# Designing a minibinder for 4-hydroxybenzoyl-CoA thioesterase

The target is 4-hydroxybenzoyl-CoA thioesterase from Clostridia.

Target sequence: MITETNLIVRYAETDQMGIVHHSNYPIWFEAARTDYIKKMGLPYSKIEERGFLLPLIELNCKYKSAAKYEDEIVVKTQLKKITYTRVTFYYEVIRKRDGELLTTGETMHVWTDKNLKPVNIKKHALDIYELLSKNNQ

Starting binder: GPPRRWEFSARIEIGPGLTLTVVVEMRVNGRVVAREQFDLKPARARDPNRDFLAAVREFALRHFKN

Structure prediction before any mutation:
């Protein structure tokens, strides 16, 4: 499953030459990841209601080209890997006007309880694990 | 010239006394050119990603120039 999240570059995200600062791309990944999980029928609020958190433990960004003020972009998000304790997402940031790949990224997350202790999600929420595993194909 | 490939990576490490830190590295063409470590506060936030992303942002503002 690949989701698409549409964003428009805001003035506050750019420097005085209209170039998006590198620090904004992880924030775009977060927005896209939230959209992905919601579209799977598993919004973060439902995960929290069941007593789980999914904190970020690793992030990688590879920058290829800069986005500019008022660019329309799409973030394509897919689930790269799931284990009993971890979820890895892959992202592509693409400029809609010309289809140019601007940035790629990965984030890795660990399933925890509300005290940030790691949990085996397959053991404690088999339905969540199976739902995510189906979309890793 | 050949295109420069900028990347950074950030990860959580467990330090002495079970402290959590975020280690952030910037690479250009595969070579590490900057590395910093940021301690996470022991207080738990309702969004545990906030401190991680703040460390990434601080690093990026310090080392990246457009």
């Amino acid at each position: 499953m690949i989701t698409e999240t549409n964003l428009i570059v805001r003035y506050a995200e750019t420097d005085q030459m209209g170039i998006v600062h590198h620090s904004n791309y992880p924030i775009w990944f977060e927005a896209a990841r939230t959209d992905y999980i919601k579209k799977m029928g598993l919004p973060y609020s439902k995960i929290e209601e069941r007593g789980f958190l999914l904190p970020l433990i690793e992030l990688n960004c590879k920058y290829k080209s800069a986005a500019k003020y008022e660019d329309e972009i799409v973030v394509k998000t897919q689930l790269k890997k799931i284990t009993y304790t971890r979820v890895t997402f892959y992202y592509e940031v693409i400029r809609k006007r010309d289809g140019e790949l601007l940035t790629t990224g990965e984030t890795m997350h660990v399933w925890t309880d509300k005290n940030l202790k790691p949990v085996n999600i397959k053991k404690h929420a088999l339905d969540i694990y199976e739902l995510l595993s189906k979309n890793n194909q | 010239g050949p295109p420069r490939r900028w990347e950074f990576s950030a990860r959580i490490e467990i330090g002495p006394g079970l402290t959590l830190t975020v280690v952030v590295e910037m690479r250009v063409n595969g070579r590490v050119v900057a590395r910093e470590q940021f301690d996470l506060k022991p207080a738990r936030a309702r969004d545990p990603n906030r401190d991680f992303l703040a460390a990434v942002r601080e690093f990026a503002l310090r080392h990246f120039k457009n």

All structures and effects here are computed, and none has been confirmed by experiment.

## F8R + L53V

F8, on the binder's first strand, rests against target P26, L59, C61 and Y63, while helix residue L53 touches target L56. The mutant is predicted to weaken binding sharply, so the starting design remains the baseline. No reliable bound structure emerges. Burying a charge on a largely nonpolar patch is a plausible cause, though L53V may contribute.

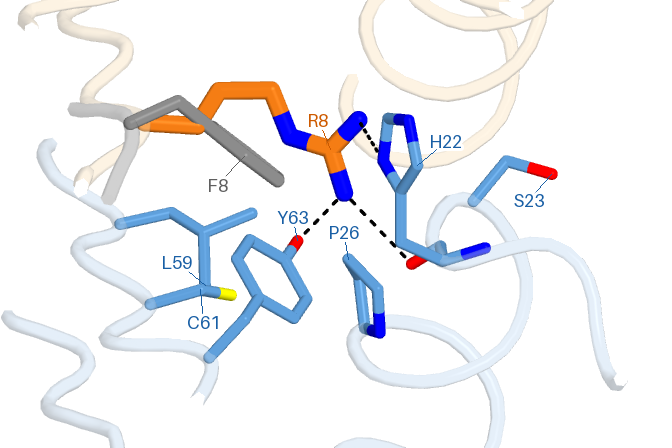
F8R near target H22, P26, L59, C61 and Y63, with the old side chain gray, the new one orange and target residues blue. In every panel, a dashed line is a polar contact in that particular model; the text counts only contacts that most of the models share.

## R11Y + F64S

Strand residue R11 grazes target I57 and E58, and F64, in the binder's tail, lies against target H22 and Y63. Predicted binding hardly moves, and the baseline stays. Y11 leans on target E58, while little S64 only brushes target H21 and H22. New contacts elsewhere, including a hydrogen bond from S9 to target N60, may offset the lost ring.

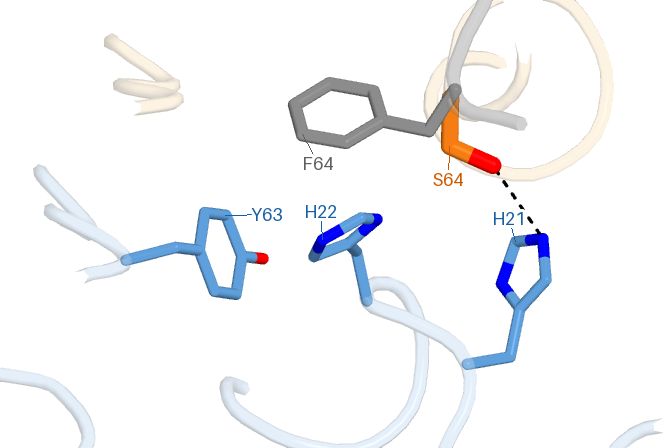
F64S beside target H21, H22 and Y63.

## I12Q + R57E

Strand residue I12 touches target I57 and pairs with its backbone; helix residue R57 skims target S23. The swaps leave predicted binding about level and are dropped. Q12 keeps the pairing but trades nonpolar contact for a hydrogen bond to target L56's backbone, perhaps an even exchange. E57 settles against target S23.

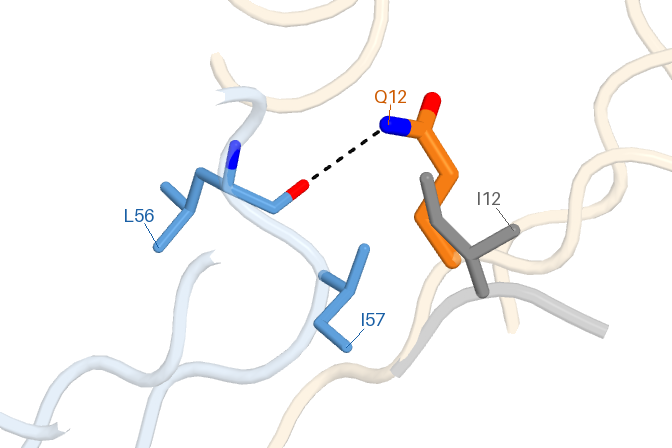
I12Q with target L56 and I57.

## N66H

The binder's last residue, N66, touches and hydrogen-bonds to target D15. No real change in binding is predicted, so asparagine stays. Histidine loses the hydrogen bond but contacts both target D15 and H21, which may compensate.

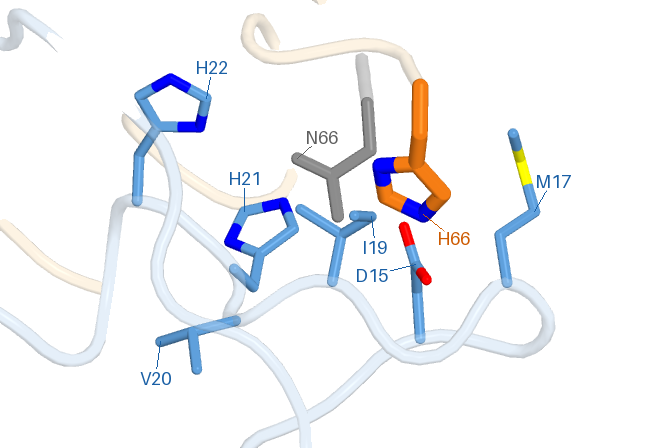
N66H among target D15, I19, V20, H21 and H22.

## V56T + N66Y

Helix residue V56 just reaches target P26, and N66 sits against target D15. This mutant is also predicted to be neutral and is set aside. T56 meets target L59, while Y66 spreads over target D15, I19 and H22 and hydrogen-bonds to the backbone of V20. A mobile chain end may gain little from extra contact.

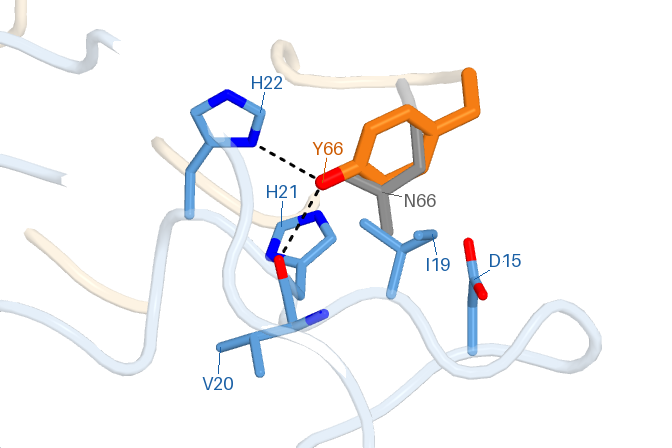
N66Y among target D15, I19, V20, H21 and H22.

## F8K + N49H

F8 covers the patch around target L59 and C61. Helix residue N49 contacts target P55 and L56, hydrogen-bonding to the latter's backbone. Together the swaps are predicted to weaken binding severely, and neither is kept. The binder cannot be placed with confidence. As with arginine, charge at position 8 is a suspect, but losing N49's amide could also matter.

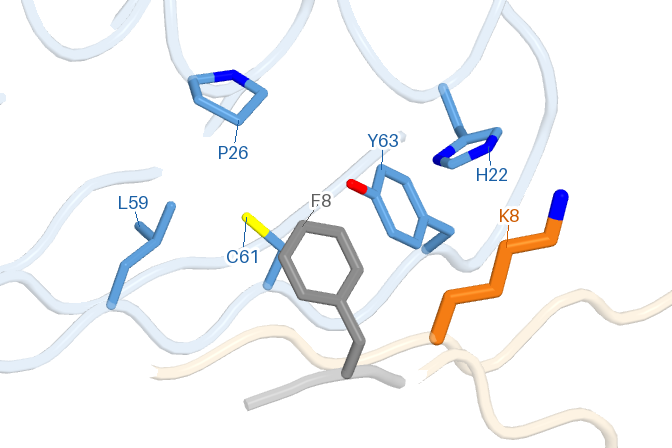
F8K near target H22, P26, L59, C61 and Y63.

## F8M + S9T

F8's ring spans target P26, L59, C61 and Y63, while its neighbor S9 lightly touches target L59 and N60. This pair is predicted to strengthen binding greatly and becomes the baseline.

M8 keeps both side-chain contact and backbone pairing with target C61, and T9 rests on target N60. Methionine touches less than the ring did, so contacts alone don't explain the gain. Its flexibility may let the strands fit more comfortably, and branched threonine generally favors strands, but the two effects can't be separated.

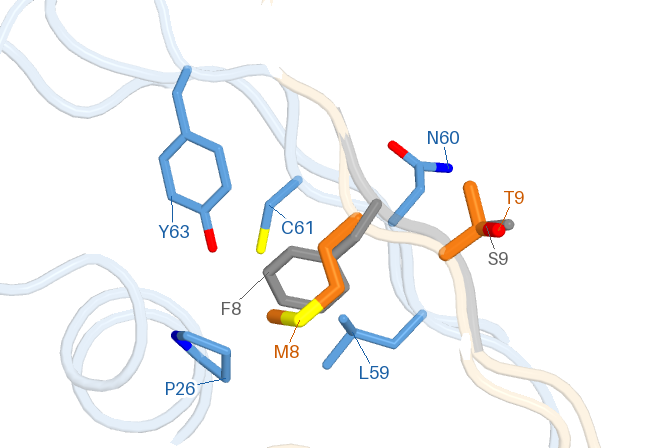
F8M + S9T with target P26, L59, N60, C61 and Y63.

## W6E + I12N

Early in the strand, W6 lies against target H22 and Y63; farther along, I12 touches target I57. The mutant is predicted to strengthen binding, and both swaps carry forward.

Backbone pairing survives at both positions. E6 now hydrogen-bonds to target H22, N12 bonds to target L56's backbone, and R11 gains a salt bridge with target E58. These polar links may secure the strand, although Q12 made a similar bond without a net benefit.

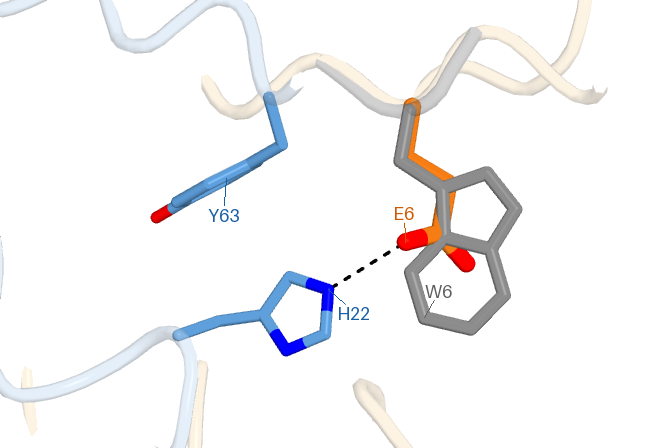
W6E beside target H22 and Y63.

## A10Y + N12Y

A10 pairs with target L59 through its backbone, while N12 contacts target I57 and bonds to the backbone of L56. A large weakening of binding is predicted, so the baseline holds. Both tyrosines contact target L56 and the strands stay paired, but N12's bond to that residue and R11's salt bridge vanish. The bulky rings probably crowd this stretch.

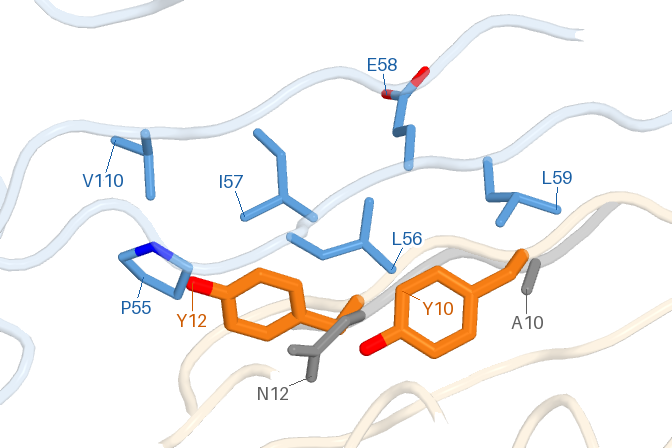
A10Y + N12Y with target P55, L56, I57, E58, L59 and V110.

## P42L

P42 sits in a binder loop with no lasting target contact. Leucine makes little difference to predicted binding and is not adopted. It only grazes target L116, as binder L18 loses contact there, suggesting a peripheral position.

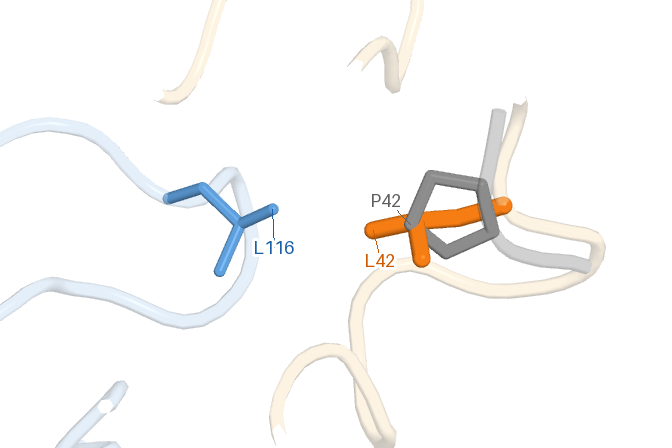
P42L near target L116.

## M8Y + F52L

M8 sits against target C61, and helix residue F52 covers target L56 and L59. These swaps are predicted to weaken binding substantially, and both are discarded.

Y8 regains the original ring's contacts and hydrogen-bonds to target Y63, but L52 no longer reaches target L59, and binder L53 loses target L56. A ring at position 8 may hold the helix slightly away, though the smaller residue at 52 could share the blame.

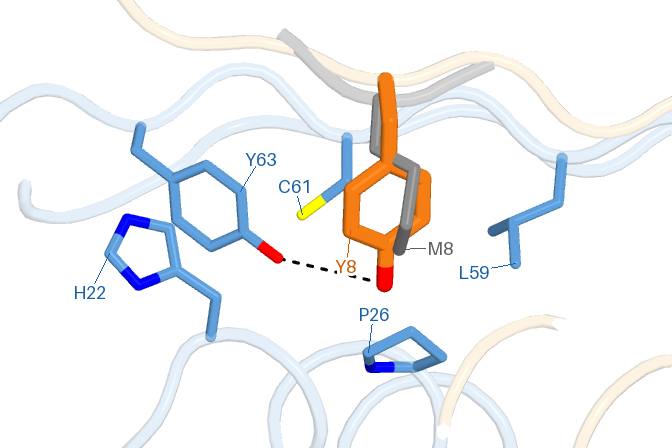
M8Y among target H22, P26, L59, C61 and Y63.

## E13R + F52V

Strand residue E13 has no consistent partner, whereas F52 touches target L56 and L59. Binding is predicted to stay much the same, and so does the baseline. R13 remains free of the target, V52 merely brushes target L56, and binder V56 picks up target P26. The ring at 52 seems dispensable, which points toward Y8 as the previous mutant's problem.

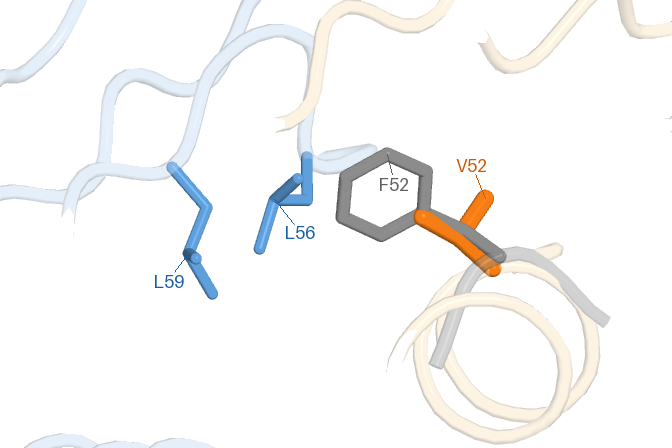
F52V with target L56 and L59.

## R46H + N49Y

On the helix, R46 forms a salt bridge with target E48, and N49 bonds to target L56's backbone. The mutant is predicted to weaken binding and is left behind. H46 finds no stable partner, and Y49 touches only target P55. Losing both polar links is the likely cost.

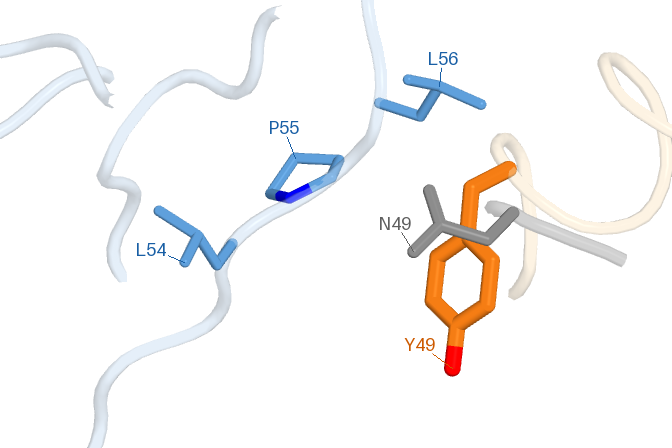
N49Y beside target L54, P55 and L56.

## R46A + N49D

These swaps again replace R46, the partner of target E48, and N49, which contacts target P55 and L56. This time predicted binding is essentially unchanged, and the baseline stands. A46 loses the salt bridge, but D49, similar in shape to asparagine, preserves the hydrogen bond to target L56's backbone. That bond therefore looks more important than the bridge.

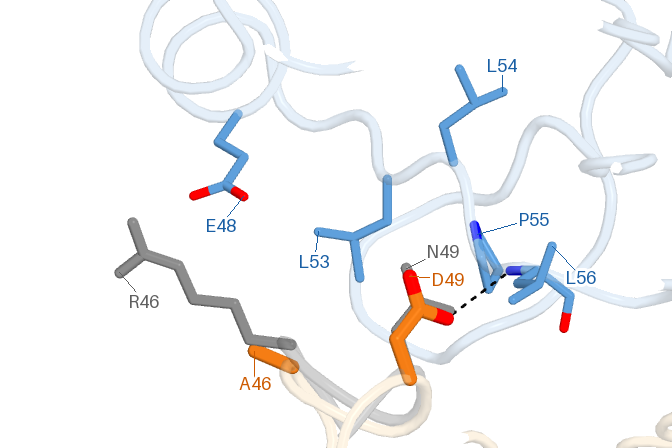
R46A + N49D with target E48, L53, L54, P55 and L56.

## A60S + F64Y

Helix residue A60 touches target S23. F64 rests on target H22 and Y63 and makes a backbone hydrogen bond with target H21. Adding a hydroxyl to each is predicted to weaken binding, so neither swap survives.

S60 still meets target S23, but Y64 retains only target H22, and N66 loses target I19 and H21. The added polar groups may shift the tail out of place.

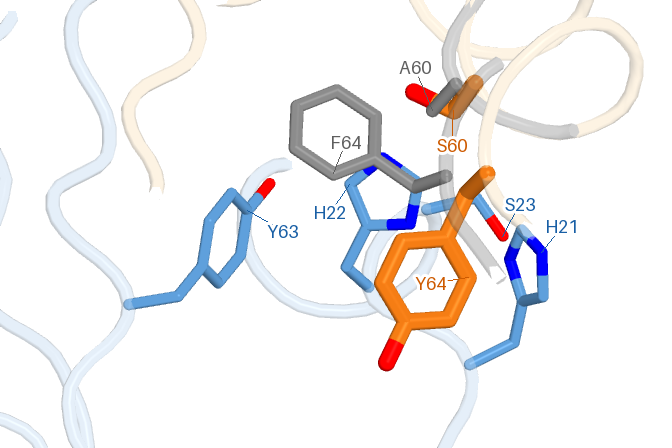
A60S + F64Y near target H21, H22, S23 and Y63.

## P48S

P48, early in the helix, contacts target P55 and L116. Serine is predicted to strengthen binding and joins the baseline. It retains only target L116, so the contacts offer no clear explanation. Removing a rigid proline may let the helix settle better around neighboring N49.

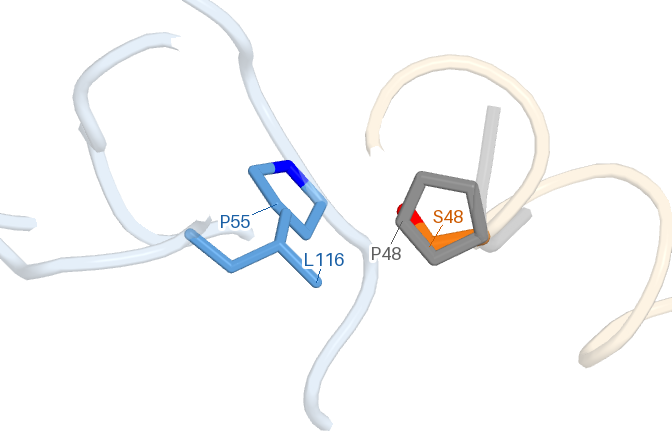
P48S beside target P55 and L116.

## The design with W6E + F8M + S9T + I12N + P48S

This combination is the best of the series and is predicted to bind far more strongly than the start.

Final binder: GPPRREEMTARNEIGPGLTLTVVVEMRVNGRVVAREQFDLKPARARDSNRDFLAAVREFALRHFKN

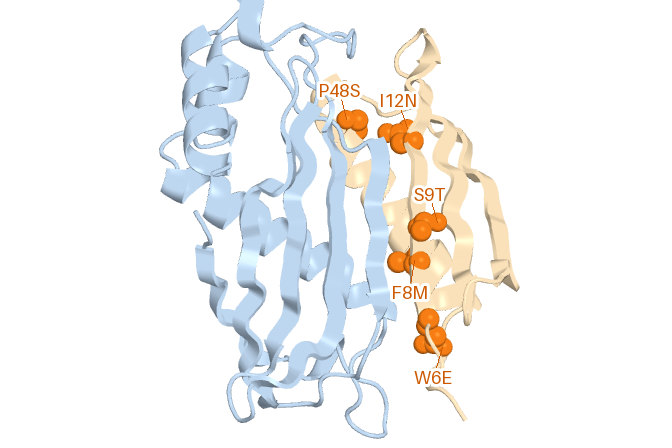
The final complex, with the target pale blue, the binder pale orange and side chains that differ from the start as orange spheres.

## What this target wants

The predictions favor a binder strand whose positions 6, 8, 10 and 12 pair with the backbone of target Y63, C61, L59 and I57. Flexible, nonpolar methionine at 8 does best, alongside threonine at 9. Position 10 does well small, and hydrogen-bonding E6 and N12 are favored as a pair.

On the binder's helix, they favor serine over proline at 48 and a short polar side chain at 49 that reaches target L56's backbone. Binder F52 and L53 supply nonpolar contact, while A60, L61 and F64 meet target H21 through S23. The ring at 52 and the salt bridge from 46 appear optional, and position 66 tolerates several side chains.

The modelled results argue against positive charge at binder position 8, tyrosine at 8 or 49, tyrosines at both 10 and 12, and A60S + F64Y. Each warning comes from a double mutant, so blame for any single swap remains an inference.